Shaping a minibinder against the membrane protein YetF

The surface that this binder covers on the bacterial membrane protein YetF has two parts. One is a set of strands where nonpolar side chains lie beside lysines and an arginine. The other is the acidic end of a helix and the loop that follows it. The binder is a helical miniprotein of 63 residues.

Target sequence: MKRLIDGKPTLLIKNGNIDPEACRSVGLSASDVALKLRSQEIFQMKQVKRAVQEQNGQLIVVQMGDENPKYPVVTDGVIQVDVLESIGRSEEWLLDNLSKQGHDNVANIFIAEYDKGAVTVVTYE

Starting binder sequence: MLEFLNDPKDFYLYLNLDDFYMEHHKGKSRKEMIKLMKKYFNAVSEKKLHAFYDIIVEELKKQ

In silico complex, binder last:
Amino acid sequence: MKRLIDGKPTLLIKNGNIDPEACRSVGLSASDVALKLRSQEIFQMKQVKRAVQEQNGQLIVVQMGDENPKYPVVTDGVIQVDVLESIGRSEEWLLDNLSKQGHDNVANIFIAEYDKGAVTVVTYE
Amino acid sequence: MLEFLNDPKDFYLYLNLDDFYMEHHKGKSRKEMIKLMKKYFNAVSEKKLHAFYDIIVEELKKQ
């Protein structure tokens, strides 16, 4: 391990373009990043939409052409406030969206996933 | 540039706004994009949306 990672999450790759200064700031060489990508079975940097080095040292990768990440805004009957904040949505918006789909009881929701303004619900039933 | 986003929630919000911009910006003015962002990121203040928009556009110019 070349350096301790104790900072904020860092964007290393955007739209297939690696940022050498960002990599240097977290103590990663190009070969380190290539190895991290390969360990996730990603063999071409140009296929990376974005790669974020997390505070714990994990590299979180979204590939080009894949669906955007879906965000679990409800899990196990509980609204995930931190998730809502990261996607810029309010609890009020979520409850309104769910009510329009006929889901007035959040406790009955096993998971609700947000993607591109839409919420997809799976209930316990 | 992204170092000034010290709060992880703001960092991820920025990434989500950047993704949204890249998907929808073609053929739209700043005014049209901010209006669309306000629709999809309705919990984010207009002031914050304008600030993030400026950062996104500036970073895009750098390639």

All structures here are computed, and each verdict on binding comes from assessing a modelled interface, with nothing measured. Each step makes one or more swaps in the current lead, the best design so far, and is compared with it.

The first step applies N16F/M22E/K48D to the starting design. In the binder's first helix, Asn16 rests against target Tyr71 and hydrogen-bonds to it and to the backbone of target Ser86, while Met22 grazes target Asn15. Lys48, in the binder's third helix, has no lasting contact. Predicted affinity falls sharply, and the variant has no reliable placement on the target. Phenylalanine cannot make asparagine's side-chain hydrogen bonds, a plausible cause, although the other swaps may contribute.

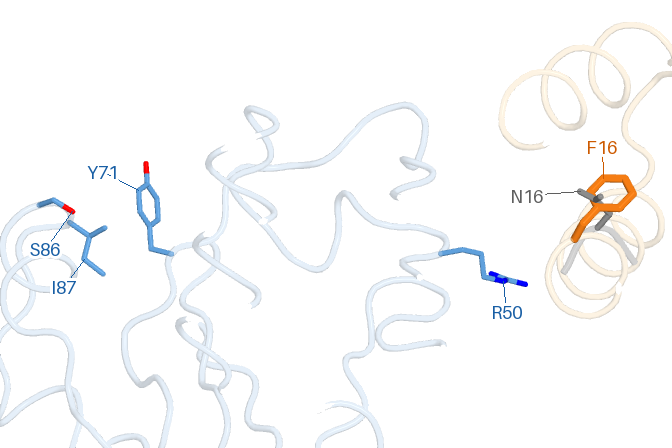
N16F is shown with the old side chain in gray, the new one in orange, and target Arg50, Tyr71, Ser86 and Ile87 in blue. Dashes in these pictures mark polar contacts in a single prediction; only those that persist from model to model count as bonds in the text.

N16F/K39E/N42P combines the same swap at Asn16 with changes farther along the binder. Lys39, in the second helix, hydrogen-bonds through its backbone to target Arg89. Asn42, in the following loop, bonds to that arginine too and pairs backbone to backbone with target Gly88. The combination is predicted to be severely damaging, and no clear binding mode emerges. Proline restricts the backbone and lacks an amide hydrogen, so it could upset the loop pairing, but its effect cannot be separated from the others.

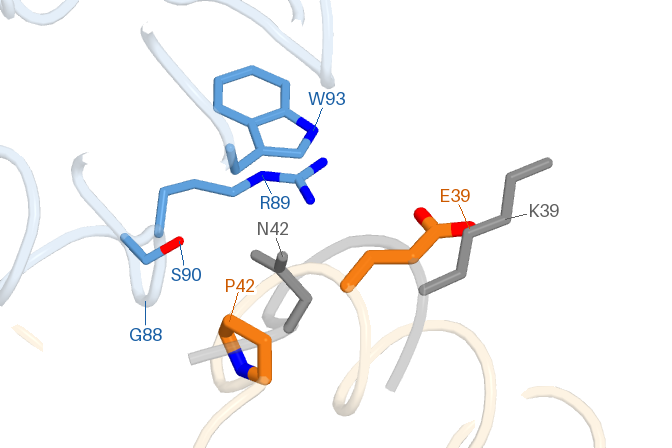
N42P and K39E are overlaid on the earlier design's pose, beside target Gly88, Arg89, Ser90 and Trp93.

L13G changes a single residue of the binder's first helix, a leucine that lies against target Ser86. The predicted effect is strongly negative, leaving the binder's position uncertain. Glycine offers no side chain for packing and makes a helix more flexible, and either loss could matter here.

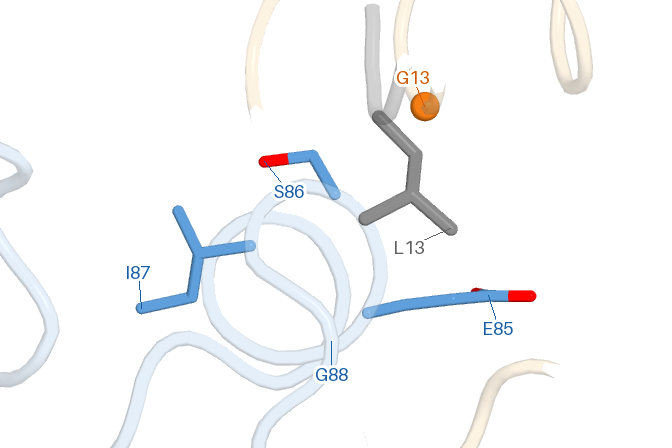
L13G appears with target Glu85, Ser86, Ile87 and Gly88.

F41L acts on the binder's loop, where Phe41 sits against target Ile87 and Gly88. Predicted affinity decreases greatly, and the model settles on no convincing complex. Leucine is also hydrophobic, so nonpolar character alone seems insufficient. A flat ring may fit better over this stretch, where glycine leaves the target's backbone exposed.

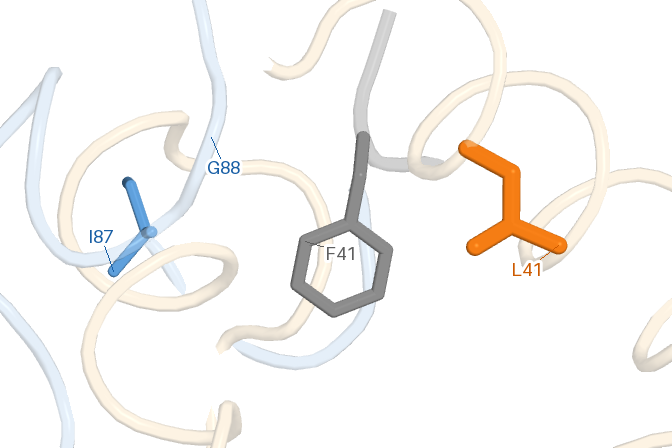
F41L is superimposed on the earlier design's pose, next to target Ile87 and Gly88.

The next step is L2K/L15Y/D18K. Binder Leu2 has no steady partner, but in the first helix Leu15 packs against target Leu11 and Arg50, and Asp18 forms a salt bridge with target Lys14. Predicted affinity falls, and the new contacts cannot be read with confidence. A lysine at position 18 would face another positive charge, and tyrosine may be too large for the leucine's place. Either could account for the decline.

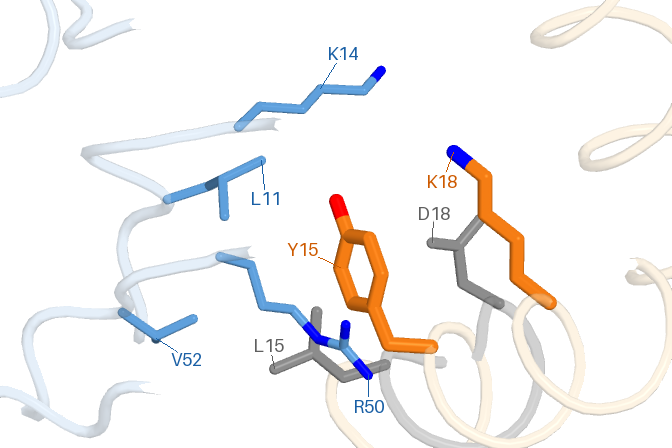
L15Y and D18K are drawn among target Leu11, Lys14, Arg50 and Val52.

D19W replaces a first-helix aspartate that forms salt bridges with target Lys49 and Arg50. This swap is predicted to be highly damaging, with no dependable docking arrangement. The likely reason is that tryptophan removes the negative charge that complements this basic patch and puts a bulky ring in its place.

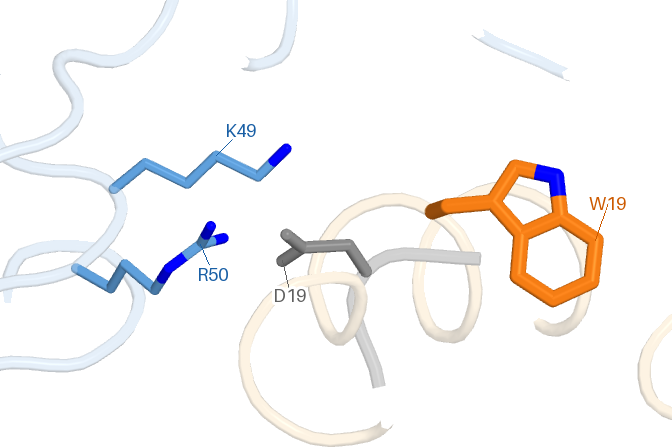
D19W is laid onto the earlier design's pose, with target Lys49 and Arg50.

D10V replaces another first-helix aspartate, one with no persistent target contact. Predicted affinity rises, and the variant becomes the current lead. Val10 only brushes target Glu85. Elsewhere, binder Lys9 and Asp19 lose their salt bridges to target Glu85 and Lys49 respectively, binder Val44 leaves target Gly88, and binder Asp7 comes near the like-charged Glu85. These contacts do not explain the gain, though removing a negative charge near the target's acidic helix may help.

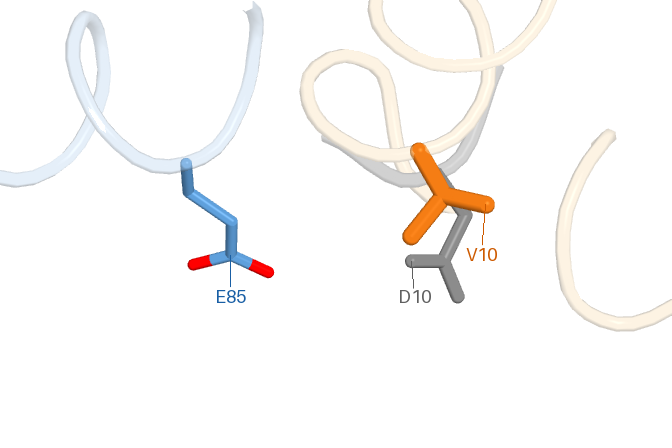
D10V is shown beside target Glu85.

With Val10 carried forward, P8A alters a proline early in the binder's first helix that rests on target Pro9. The predicted effect is negative. Ala8 still meets that residue, and binder Asn42 gains packing against target Trp93, so the contacts give no obvious cause. Proline's rigid ring may help set the shape of the helix's first turn.

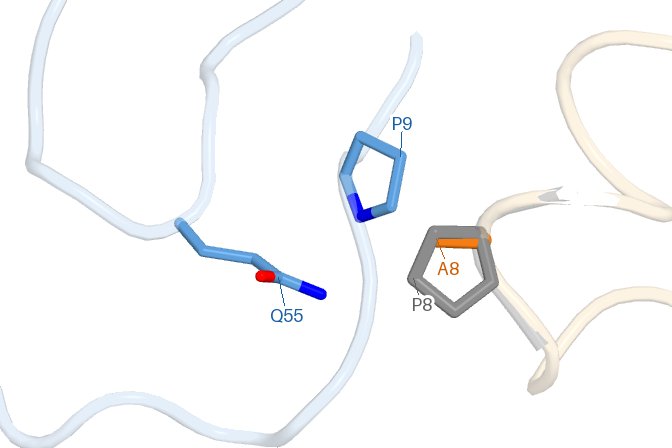
P8A appears alongside target Pro9 and Gln55.

L13S returns to binder Leu13, which in the current lead both packs against target Ser86 and shares a backbone hydrogen bond with it. Predicted affinity falls steeply, and no trustworthy bound structure results. Serine, like glycine, is small and less suited to a helix than leucine, which suggests that this position needs nonpolar bulk, helical stability or both.

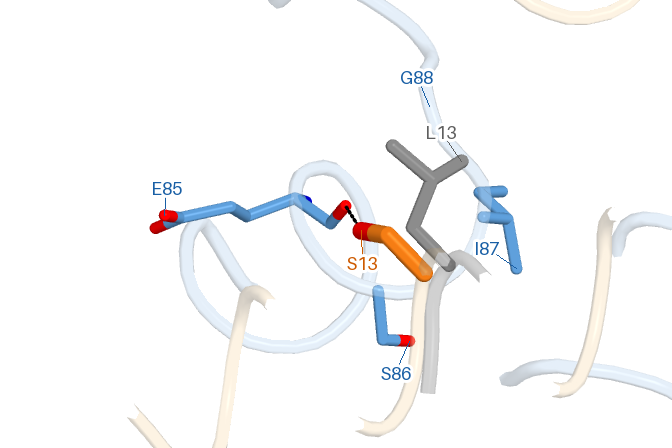
L13S is drawn with target Glu85, Ser86, Ile87 and Gly88.

L13H/Y14D/N42Y changes that leucine again, along with binder Tyr14, which lightly touches target Lys14, and binder Asn42, the partner of target Gly88 and Arg89. Together the swaps are predicted to be very damaging, and the interface is left undefined. The earlier single swaps make the loss of Leu13 a reasonable suspect, but this step cannot show what Asp14 or Tyr42 would do alone.

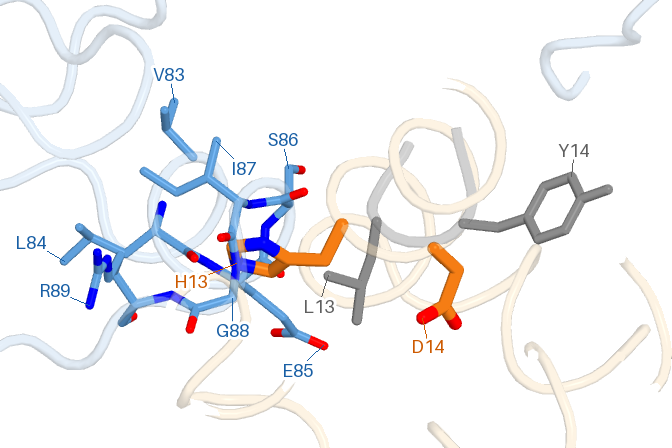
L13H and Y14D are placed on the earlier design's pose, near target residues Val83 through Arg89.

Y40W enlarges an aromatic residue in the binder's second helix whose backbone hydrogen-bonds to target Arg89. Predicted affinity decreases. Trp40 keeps that bond and adds packing against target Lys116 and Gly117, but the backbone bond between binder Leu13 and target Ser86 disappears. The larger ring may shift the binder, gaining contact in one place at the cost of fit in another.

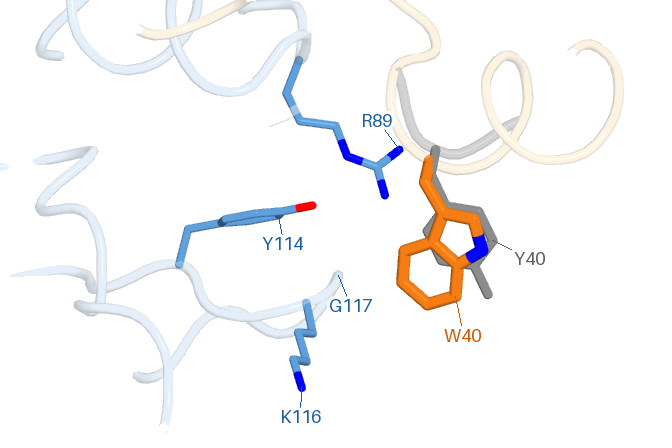
Y40W is shown among target Arg89, Tyr114, Lys116 and Gly117.

K9H swaps a first-helix lysine that lies along target Asp82 and Glu85. It is predicted to be tolerated, with essentially no change, and the current lead keeps its lysine. His9 preserves the packing and hydrogen-bonds to target Ser86 and the backbone of Asp82, while binder Asn42 meets target Trp93. The new bonds may simply offset the loss of a full positive charge beside acidic residues.

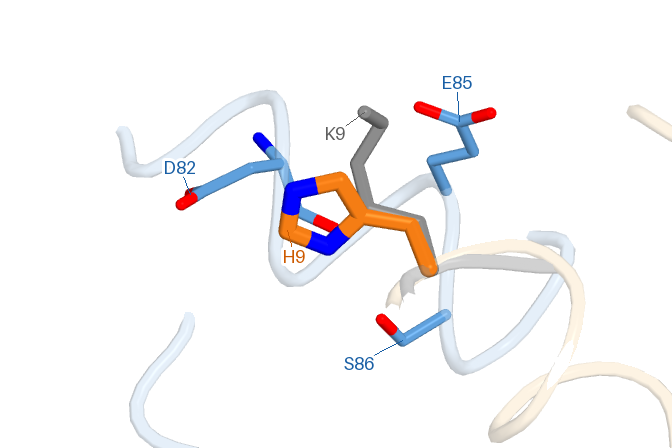
K9H appears with target Asp82, Glu85 and Ser86.

L15P/K39E/Y40R spans two binder helices. Leu15 contacts target Leu11, and the backbones of Lys39 and Tyr40 bond to target Arg89. There is a large decrease in predicted affinity, with no well-defined complex. Proline within the first helix probably distorts it, and Arg40 could repel the target's nearby basic residues, but no swap can be singled out.

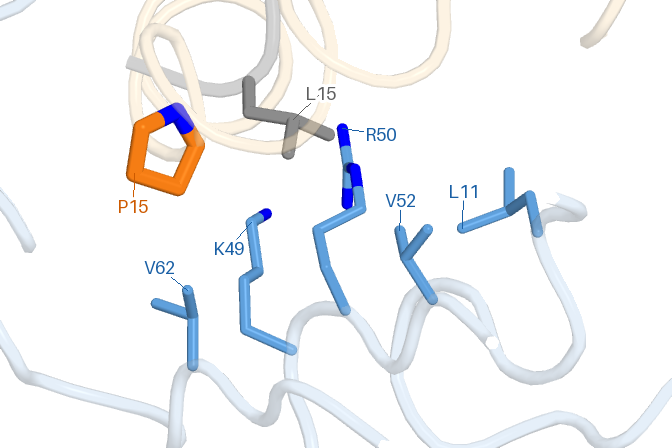
L15P is drawn with target Leu11, Lys49, Arg50, Val52 and Val62.

P8M puts a long, flexible side chain in place of binder Pro8, the residue lying on target Pro9. The swap is predicted to be damaging. Met8 reaches target Glu54 as well as Pro9, and binder Leu15 and Asn42 gain contact with target Arg50 and Trp93 respectively. However, binder Asn6 loses a hydrogen bond to target Lys8, and binder Tyr12 comes off Pro9. Since both alanine and methionine fall short, proline's particular shape probably matters more than side-chain size.

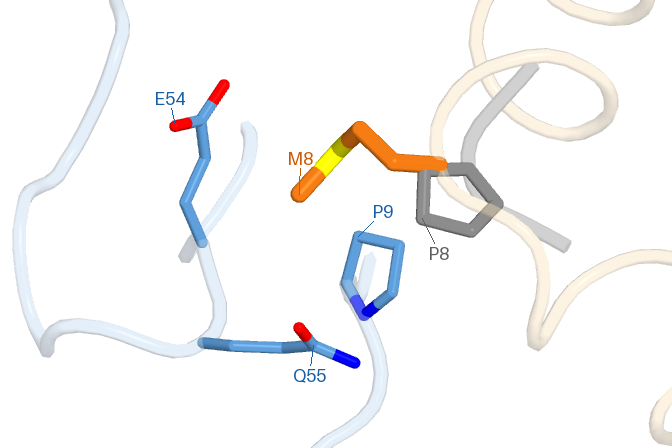
P8M is shown next to target Pro9, Glu54 and Gln55.

L5F/V10I/N42D changes binder Leu5 and Val10, which skim target Lys8 and Glu85 respectively, and Asn42, which hydrogen-bonds to target Gly88 and Arg89. The combination is predicted to be advantageous, and all three swaps pass into the current lead. Phe5 still only skims Lys8, Ile10 has no steady contact, and binder Asn6 loses its bond to Lys8. Asp42 keeps the backbone pairing with Gly88, forms a salt bridge with Arg89, packs against target Arg89 and Trp93, and hydrogen-bonds to the side chain and backbone of target Ser90. Binder Ala43 also settles against Gly88. Aspartate is about the size of asparagine and adds a charge that complements the arginine, making it a plausible contributor, though no variant tests it alone.

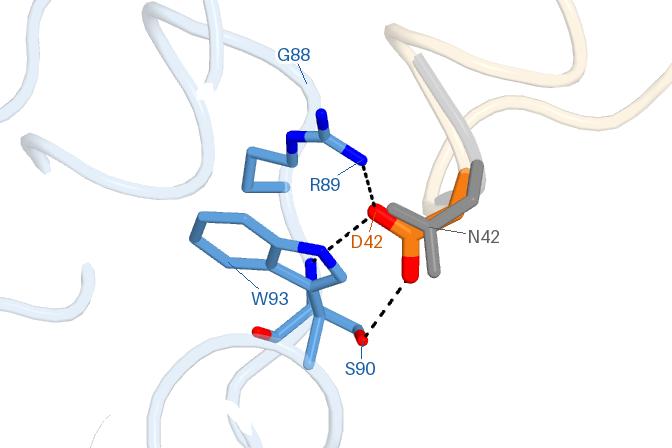
N42D appears among target Gly88, Arg89, Ser90 and Trp93.

E3R/F41W/Q63D alters both ends of the binder and the loop after its second helix. Glu3 has no regular partner, Phe41 rests on target Ile87, and Gln63 makes glancing contact with target Lys14 and Asn17. The predicted effect is strongly negative, so the current lead stands. Neither Arg3 nor Asp63 holds a contact. Trp41 lies on target Gly88 and trades packing against Ile87 for a hydrogen bond to its backbone. Binder Asp19 gains packing with target Lys49, but binder Asn16 loses its bond to the backbone of target Ser86. Taken with F41L, this suggests a site fitted to phenylalanine, although the charge changes at the ends may share responsibility.

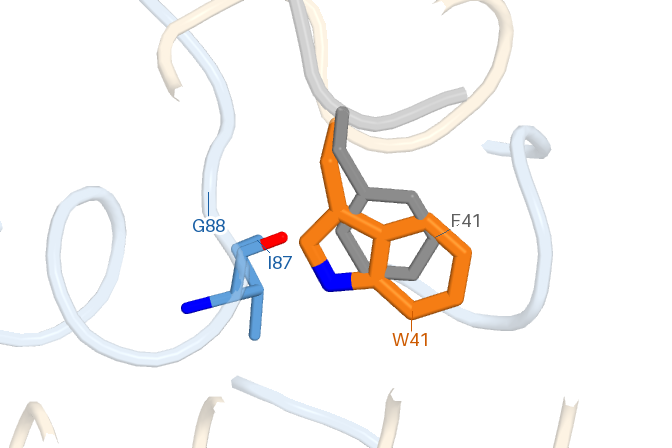
F41W is drawn beside target Ile87 and Gly88.

The best design overall carries L5F/D10I/N42D relative to the start, with position 10 having passed through valine. Its predicted affinity is far higher than that of the starting design, and its interface is modelled with confidence.

Final binder sequence: MLEFFNDPKIFYLYLNLDDFYMEHHKGKSRKEMIKLMKKYFDAVSEKKLHAFYDIIVEELKKQ

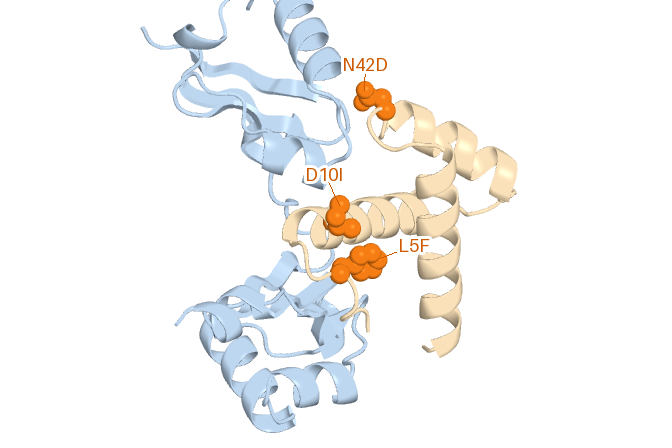
The whole final complex is shown with the target in pale blue, the binder in pale orange, and the side chains that differ from the start as orange spheres.

Against this target, the predictions favor a binder whose first helix combines nonpolar packing with well-placed polar groups. Pro8 on target Pro9 and Leu13 on target Ser86 are preferred over the alternatives tried, as is the negative charge of Asp19 facing target Lys49 and Arg50. Position 9 accepts lysine or histidine, and position 10 does better with a branched nonpolar residue than with aspartate. Evidence from combined swaps also supports keeping the hydrophobic Leu15 on target Leu11, the hydrogen-bonding Asn16 at target Tyr71 and Ser86, and the acidic Asp18 beside target Lys14. The binder's aromatic Phe11 and Tyr12 add packing around target Pro9, but remain untested.

In the binder's loop, the predictions favor phenylalanine at 41 against target Ile87, and backbones at 42 and 43 free to pair with target Gly88. The best design has a small acidic side chain at 42, next to target Arg89 and Ser90. The modelled results argue against small or polar residues at 13, tryptophan at 19 or 40, leucine at 41 and, less certainly, tryptophan at 41 or proline at 15 or 42. Extra contacts from a larger side chain do not raise predicted affinity here when existing hydrogen bonds are lost along the way.